Reading a nanobody interface, one candidate at a time

The starting design is a 114-residue nanobody that sits against a largely helical face of a DUF86 domain-containing protein from the Parcubacteria group. Every structure and binding outcome here is computed, and none is measured in the lab.

Target: MLDRNLLEKKMNLLVGYIAELEVIIADSVVEILKDNNKYHATERIFQLIVDTMIDINIHLIKEGKLGAPDDFEGTFKLLGKVGVLDDKFAIKIAPIVGLRNRVVHQYDSLNMEEFIGSLKKDFFDFKEYLIQIENFLKRQK

Starting nanobody: QVQLVETGGGLVQPGGSLRLSCTASGFSLSRYNATWYRQAPGKQRELVAVITPNGDRINYTDSVRGRFTISRDNTKNMVYLQMNSLKPEDTAVYYCNVALLLSWGQGTQVTVSS

Modelled complex:
Amino acid sequence: MLDRNLLEKKMNLLVGYIAELEVIIADSVVEILKDNNKYHATERIFQLIVDTMIDINIHLIKEGKLGAPDDFEGTFKLLGKVGVLDDKFAIKIAPIVGLRNRVVHQYDSLNMEEFIGSLKKDFFDFKEYLIQIENFLKRQK
Amino acid sequence: QVQLVETGGGLVQPGGSLRLSCTASGFSLSRYNATWYRQAPGKQRELVAVITPNGDRINYTDSVRGRFTISRDNTKNMVYLQMNSLKPEDTAVYYCNVALLLSWGQGTQVTVSS
């Protein structure tokens, strides 16, 4: 049985972070990069989005006894395999964990322009994740 | 039943104006960001304008800033996009969207041609 109260709290946090990012990414890449406050807010909100999705994934896997993922990226792929997420979508979004790790650790001199561009391109994937998780939860008793 | 319905599109000459409307039914817009997106043929859907629930933050993509105005009327459950000084590159299907409900309506076609 899924603990819906815990999942609802995590989903509400994710909704809020996506909404904050939505306002910021309306700005051009140039405008975001010129303003250190906007850039740092973008990085923080992105990290919160990915971490919240991972946390939701882990709760679903654990409560549903769906298996043992190899790593955080594997949590998305496992949810795809078992039908919580569309399998093609899960494969598409799973690499976002790698981007989050680069942002946090800055190992390869993160290209900030490419980072912001990727967020603008992939922003709909965050909304799509919400839809798929909500649809899954609606189907559960 | 949650629905978002876009209206107000049409054919207009360069320099003209149109006002788009988005009507929400089955839920209240007042708790959510309201966003206009557009998709031109052969291109990816892009964000055009966003307005927060109480209207205290508004943002636009660069190509429309100064020409388009987003607004909302929470008592009527509606969102608007006033489009002035229209250009051929504004030709697209326009969609309104709300982050939490993630439903796309059918959109409304805007065509700007000489």

Residues are numbered sequentially along each chain, not by an antibody scheme. The nanobody's CDR1 and CDR2 lie along the target from A19 to D27, while CDR3 reaches target V15, K127, L130 and I131. The framework joins in: binder Y37 and W104 rest against target F124, and binder R65 forms salt bridges with target D27 and E31. Each candidate is compared with its parent, the best design so far.

Is the target predicted to be bound less tightly after N97K? Yes, far less tightly, and the parent stays. N97, at the base of CDR3, hydrogen-bonds to target K127, whereas the lysine candidate has no reliable placement. Lysine cannot accept that hydrogen bond and would bring like charges together, which may explain the loss.

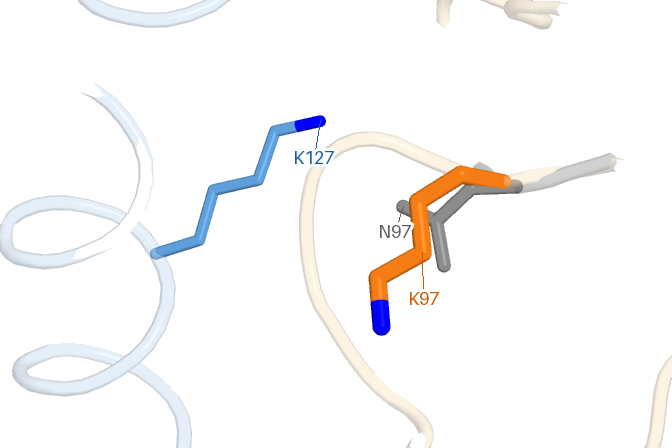
N97K beside target K127, with the old side chain gray, the new one orange and the target blue, as in every close-up. These views use one predicted model apiece and draw its polar contacts as dashes; the text follows the consensus of the predictions, so the two can differ.

Is it true that T35G, A99L and L101E together would favor binding? True, by prediction, and this becomes the parent. In CDR3, A99 only grazes target E22 and K127, but the larger leucine settles against target V15, I18, A19, F123 and K127, a mostly nonpolar patch. Neighboring position 101, previously without steady contact, now hydrogen-bonds through its backbone to K127. In CDR1, glycine gives up T35's hydrogen bond and packing with target E22. Better burial is a plausible reason, though no mutation can be credited alone.

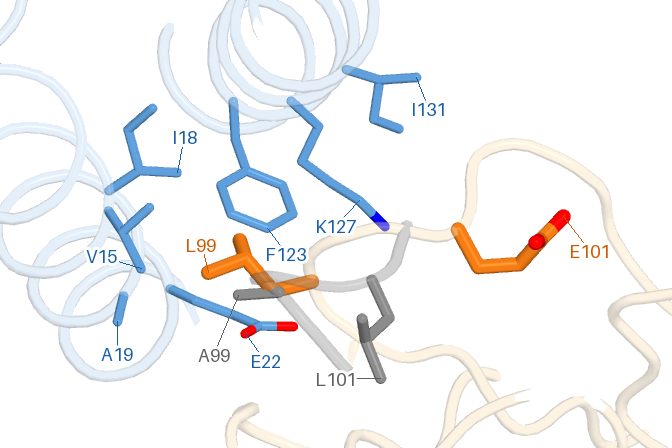
A99L and L101E with target V15, I18, A19, E22, F123, K127 and I131.

What does R57S mean for binding? Predicted binding is reduced, so the parent is kept. In CDR2, R57 forms a salt bridge with target E20 and lies against V23. Short, neutral serine loses the bridge and only brushes V23, suggesting that reach and charge are useful here.

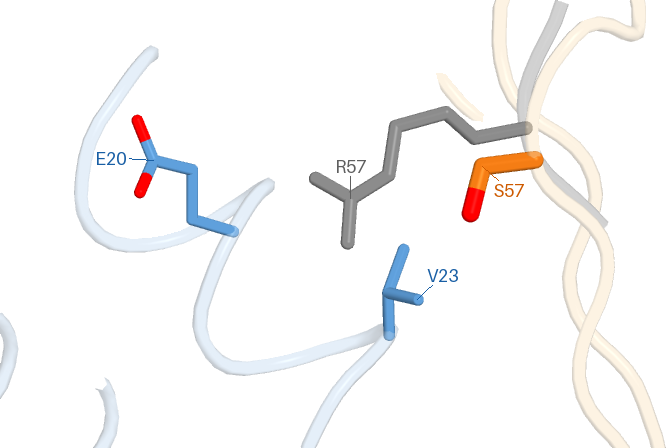
R57S with target E20 and V23.

Does the modelled grip loosen after R57Q, N59Q and L102I? Yes, greatly, and none is carried forward. Besides R57's contacts, the parent has CDR2's N59 hydrogen-bonding to target D27 and the V23 backbone while touching A26, and CDR3's L102 lying against target K127, E128 and I131. The candidate cannot be placed with confidence. Lost charge, a longer amide or altered branching could each be responsible.

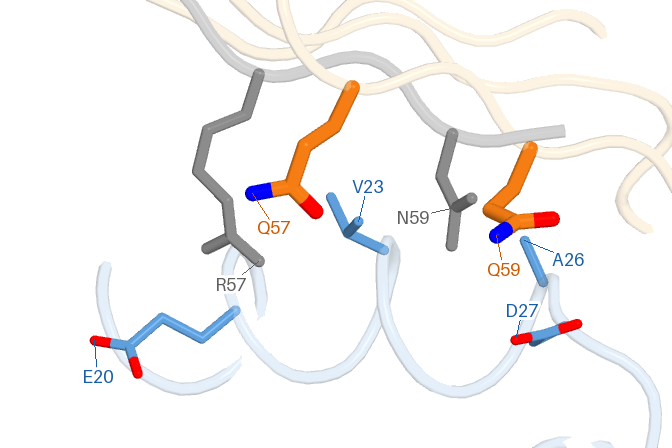
N59Q and R57Q with target E20, V23, A26 and D27.

Would V50T, N97V and L102I together favor binding? No, they are predicted to disfavor it strongly, and the parent stands. V50, in CDR2, nestles against target E22 and V23, where threonine would add a polar group. Valine at 97 cannot hydrogen-bond to target K127, and isoleucine again reshapes position 102. With no dependable pose, the causes remain entangled.

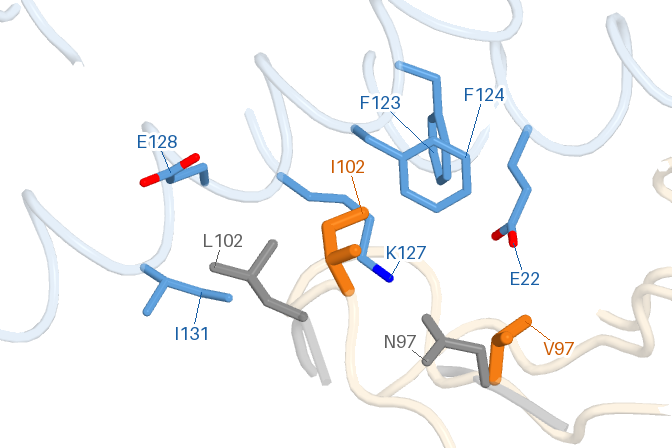
L102I and N97V, laid onto the parent's pose, with target E22, F123, F124, K127, E128 and I131.

How does L100M affect binding? Predicted binding is enhanced, making this the new parent. In CDR3, L100 touches target L130, while methionine extends to I131 and E134 as well, although binder L99 loses its contact with K127. A longer, flexible chain seems to follow this helix surface better.

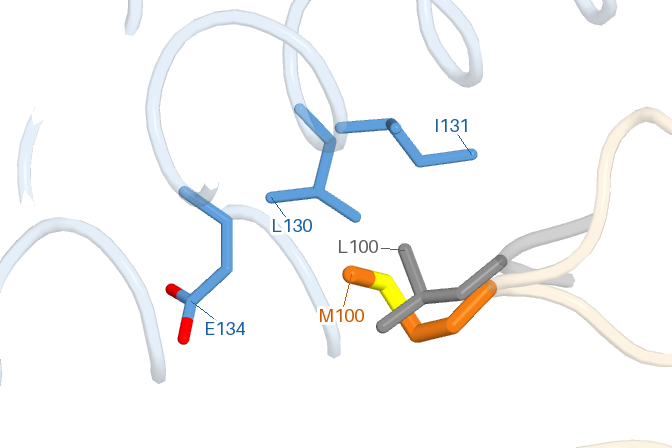
L100M with target L130, I131 and E134.

Is the target expected to be held less tightly after V50H? Yes, much less, so valine stays. The snug contact with target E22 and V23 gives way to an uncertain pose. Histidine's larger, polar ring is probably a poor match for that space.

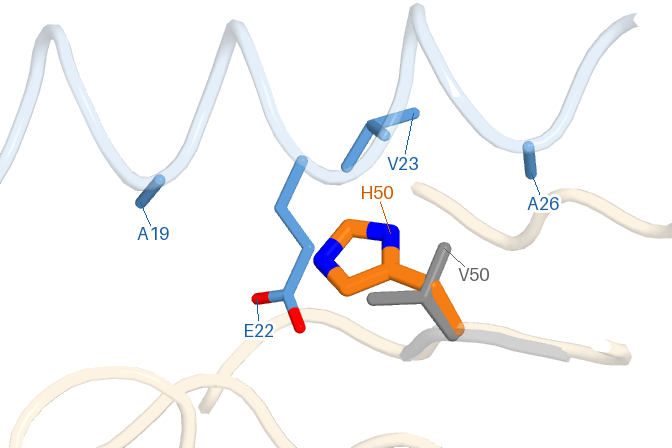
V50H, laid onto the parent's pose, with target A19, E22, V23 and A26.

Is it true that V50A, R57T and V98L would favor binding? False; predicted binding falls sharply, and all are dropped. Alanine would offer target E22 and V23 less surface, and threonine removes the charge near E20, which R57 only skims in this parent. V98, in CDR3, hydrogen-bonds to target K127 through its backbone, something leucine could in principle preserve. No trustworthy pose emerges to separate these effects.

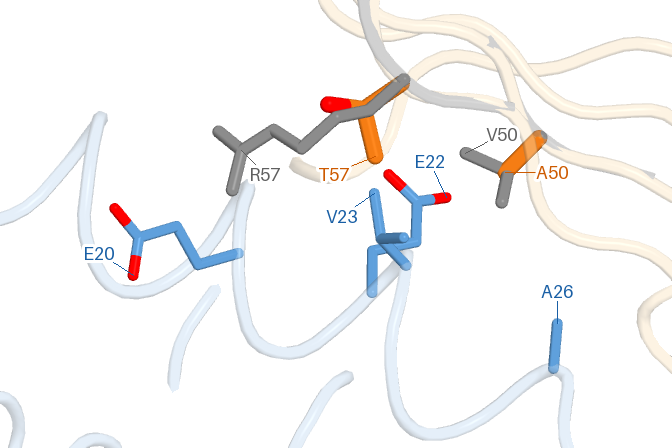
V50A and R57T, laid onto the parent's pose, with target E20, E22, V23 and A26.

What follows for binding from L102F? It is reduced in the prediction, and leucine is retained. L102 spans target K127, E128 and I131, but phenylalanine keeps only I131. The rigid ring apparently fits this surface less well despite its size.

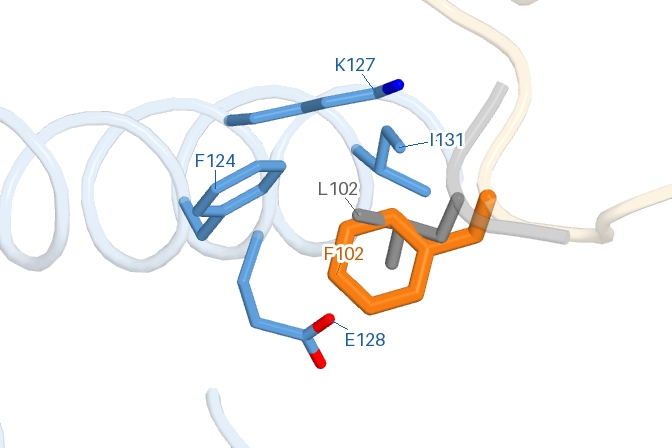
L102F with target F124, K127, E128 and I131.

Does R57V weaken the computed binding? Yes, by a wide margin, and the parent is unchanged. Valine is too short and nonpolar to pair with target E20, and the pose becomes uncertain. Yet R57 makes only glancing contact with E20 in this parent, so contacts do not explain the size of the drop.

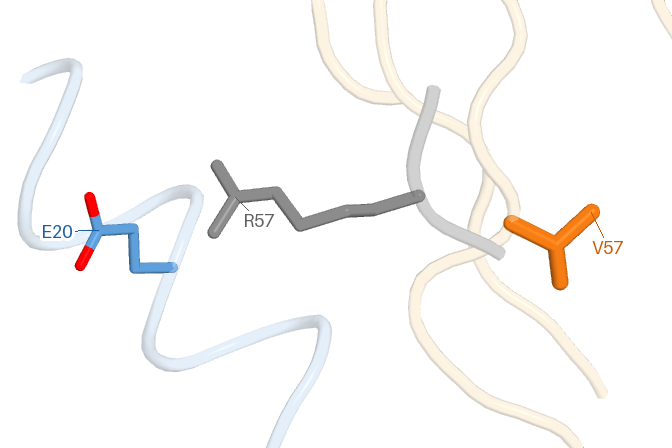
R57V, laid onto the parent's pose, with target E20.

Would R57Y favor binding? No, it is predicted to disfavor it heavily, so arginine remains. Again the light touch on target E20 gives way to no reliable placement. Serine, valine and tyrosine differ widely in size, but all lack a positive charge, which may be what this acidic neighborhood rewards.

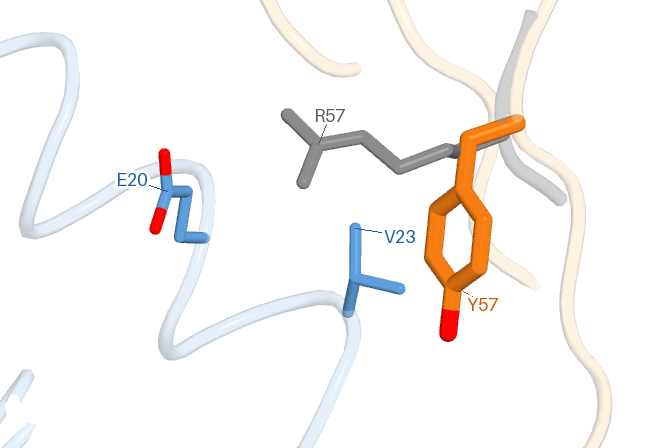
R57Y, laid onto the parent's pose, with target E20 and V23.

What is the consequence of L29F? Predicted binding is enhanced, and the candidate becomes the parent. Neither side chain at this CDR1 position steadily touches the target, so contacts offer no explanation. Phenylalanine might support the loop from within, but that is conjecture.

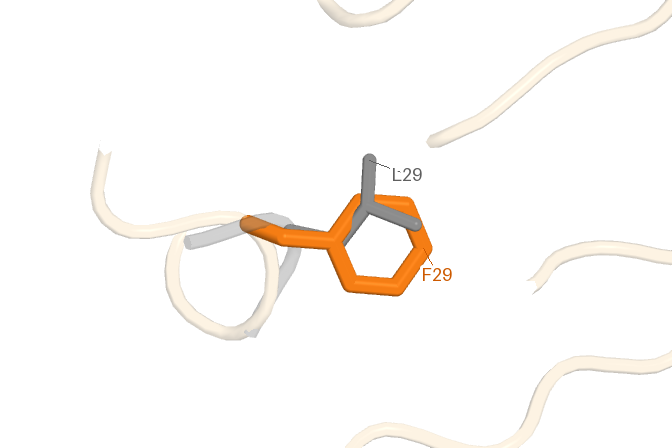
L29F, with no target residue close enough to be drawn.

Is the modelled hold on the target weaker after N33D? Yes, far weaker, and asparagine is kept. N33, in CDR1, rests on target A19 and hydrogen-bonds to its backbone and to E22. The candidate finds no convincing pose. Aspartate has nearly the same shape, but it lacks the amide donor and would put negative charge beside E22, a likely source of trouble.

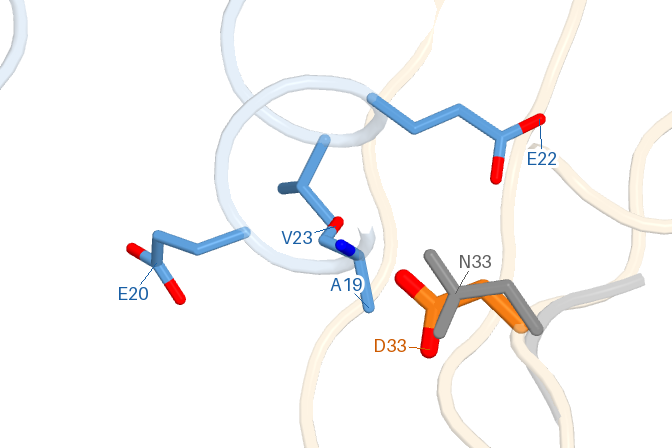
N33D, laid onto the parent's pose, with target A19, E20, E22 and V23.

Is it true that Y32R, G35T and E101Q would favor binding? False; they are predicted to disfavor it greatly, and the parent holds. In CDR1, arginine loses Y32's contact with target V15, while the restored T35 touches E22. Q101 keeps the backbone hydrogen bond to target K127. Elsewhere, binder Y37 loses its hydrogen bond to target E22, binder L47 its contact with I25, and binder L99 its contact with F123. The interface seems to shift, though no single mutation can be blamed.

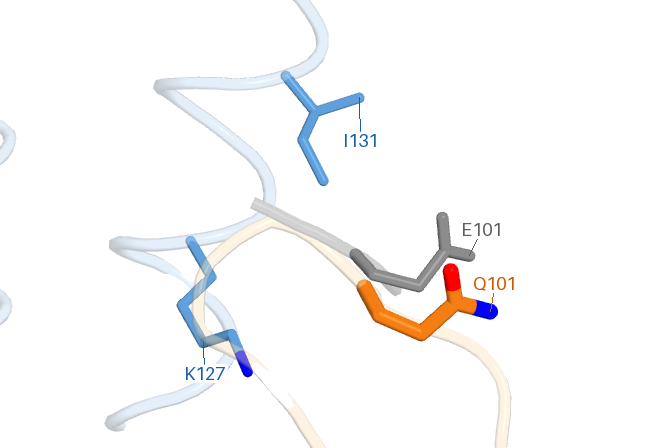
E101Q with target K127 and I131.

How does binding respond to N97L? It is greatly reduced in the prediction, so N97 stays. Leucine cannot supply the hydrogen bond to target K127, and the pose is unresolved. Since neutral leucine fares poorly as lysine does, the missing acceptor is a better shared explanation than charge repulsion.

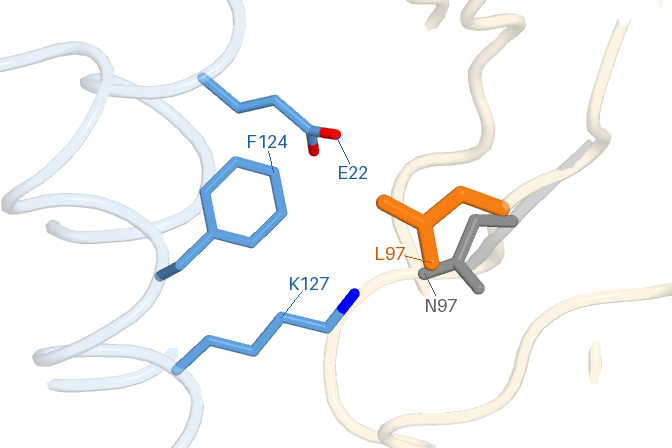
N97L, laid onto the parent's pose, with target E22, F124 and K127.

The best design overall carries L29F, T35G, A99L, L100M and L101E. It is predicted to bind far better than the start, with a confidently modelled interface.

Final nanobody: QVQLVETGGGLVQPGGSLRLSCTASGFSFSRYNAGWYRQAPGKQRELVAVITPNGDRINYTDSVRGRFTISRDNTKNMVYLQMNSLKPEDTAVYYCNVLMELSWGQGTQVTVSS

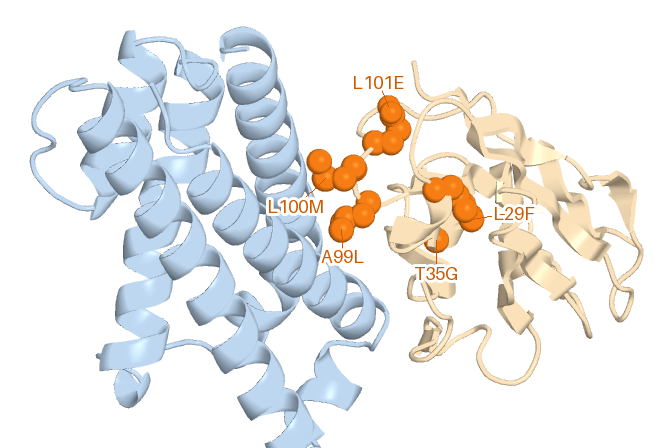
The whole final complex, with the target pale blue, the binder pale orange and side chains that differ from the start as orange spheres.

The predictions favor precise polar partners surrounded by well-fitting nonpolar side chains. On the binder, that means asparagine at 33 for target A19 and E22, asparagine at 97 for K127, arginine at 57 near E20, and compact valine at 50 against V23. In CDR3 they favor methionine at 100 on target L130 and I131 and leucine at 102 across K127, E128 and I131. Leucine at 99 covers target V15, A19 and F123, though its benefit is seen only alongside G35 and E101. Phenylalanine at 29 is favored without touching the target. Binder Y37, W104 and R65 keep their contacts with target F124, D27 and E31, but are never varied. The predictions argue against negative charge at 33, losing the acceptor at 97 or the positive charge at 57, and bulky rings at 50 or 102.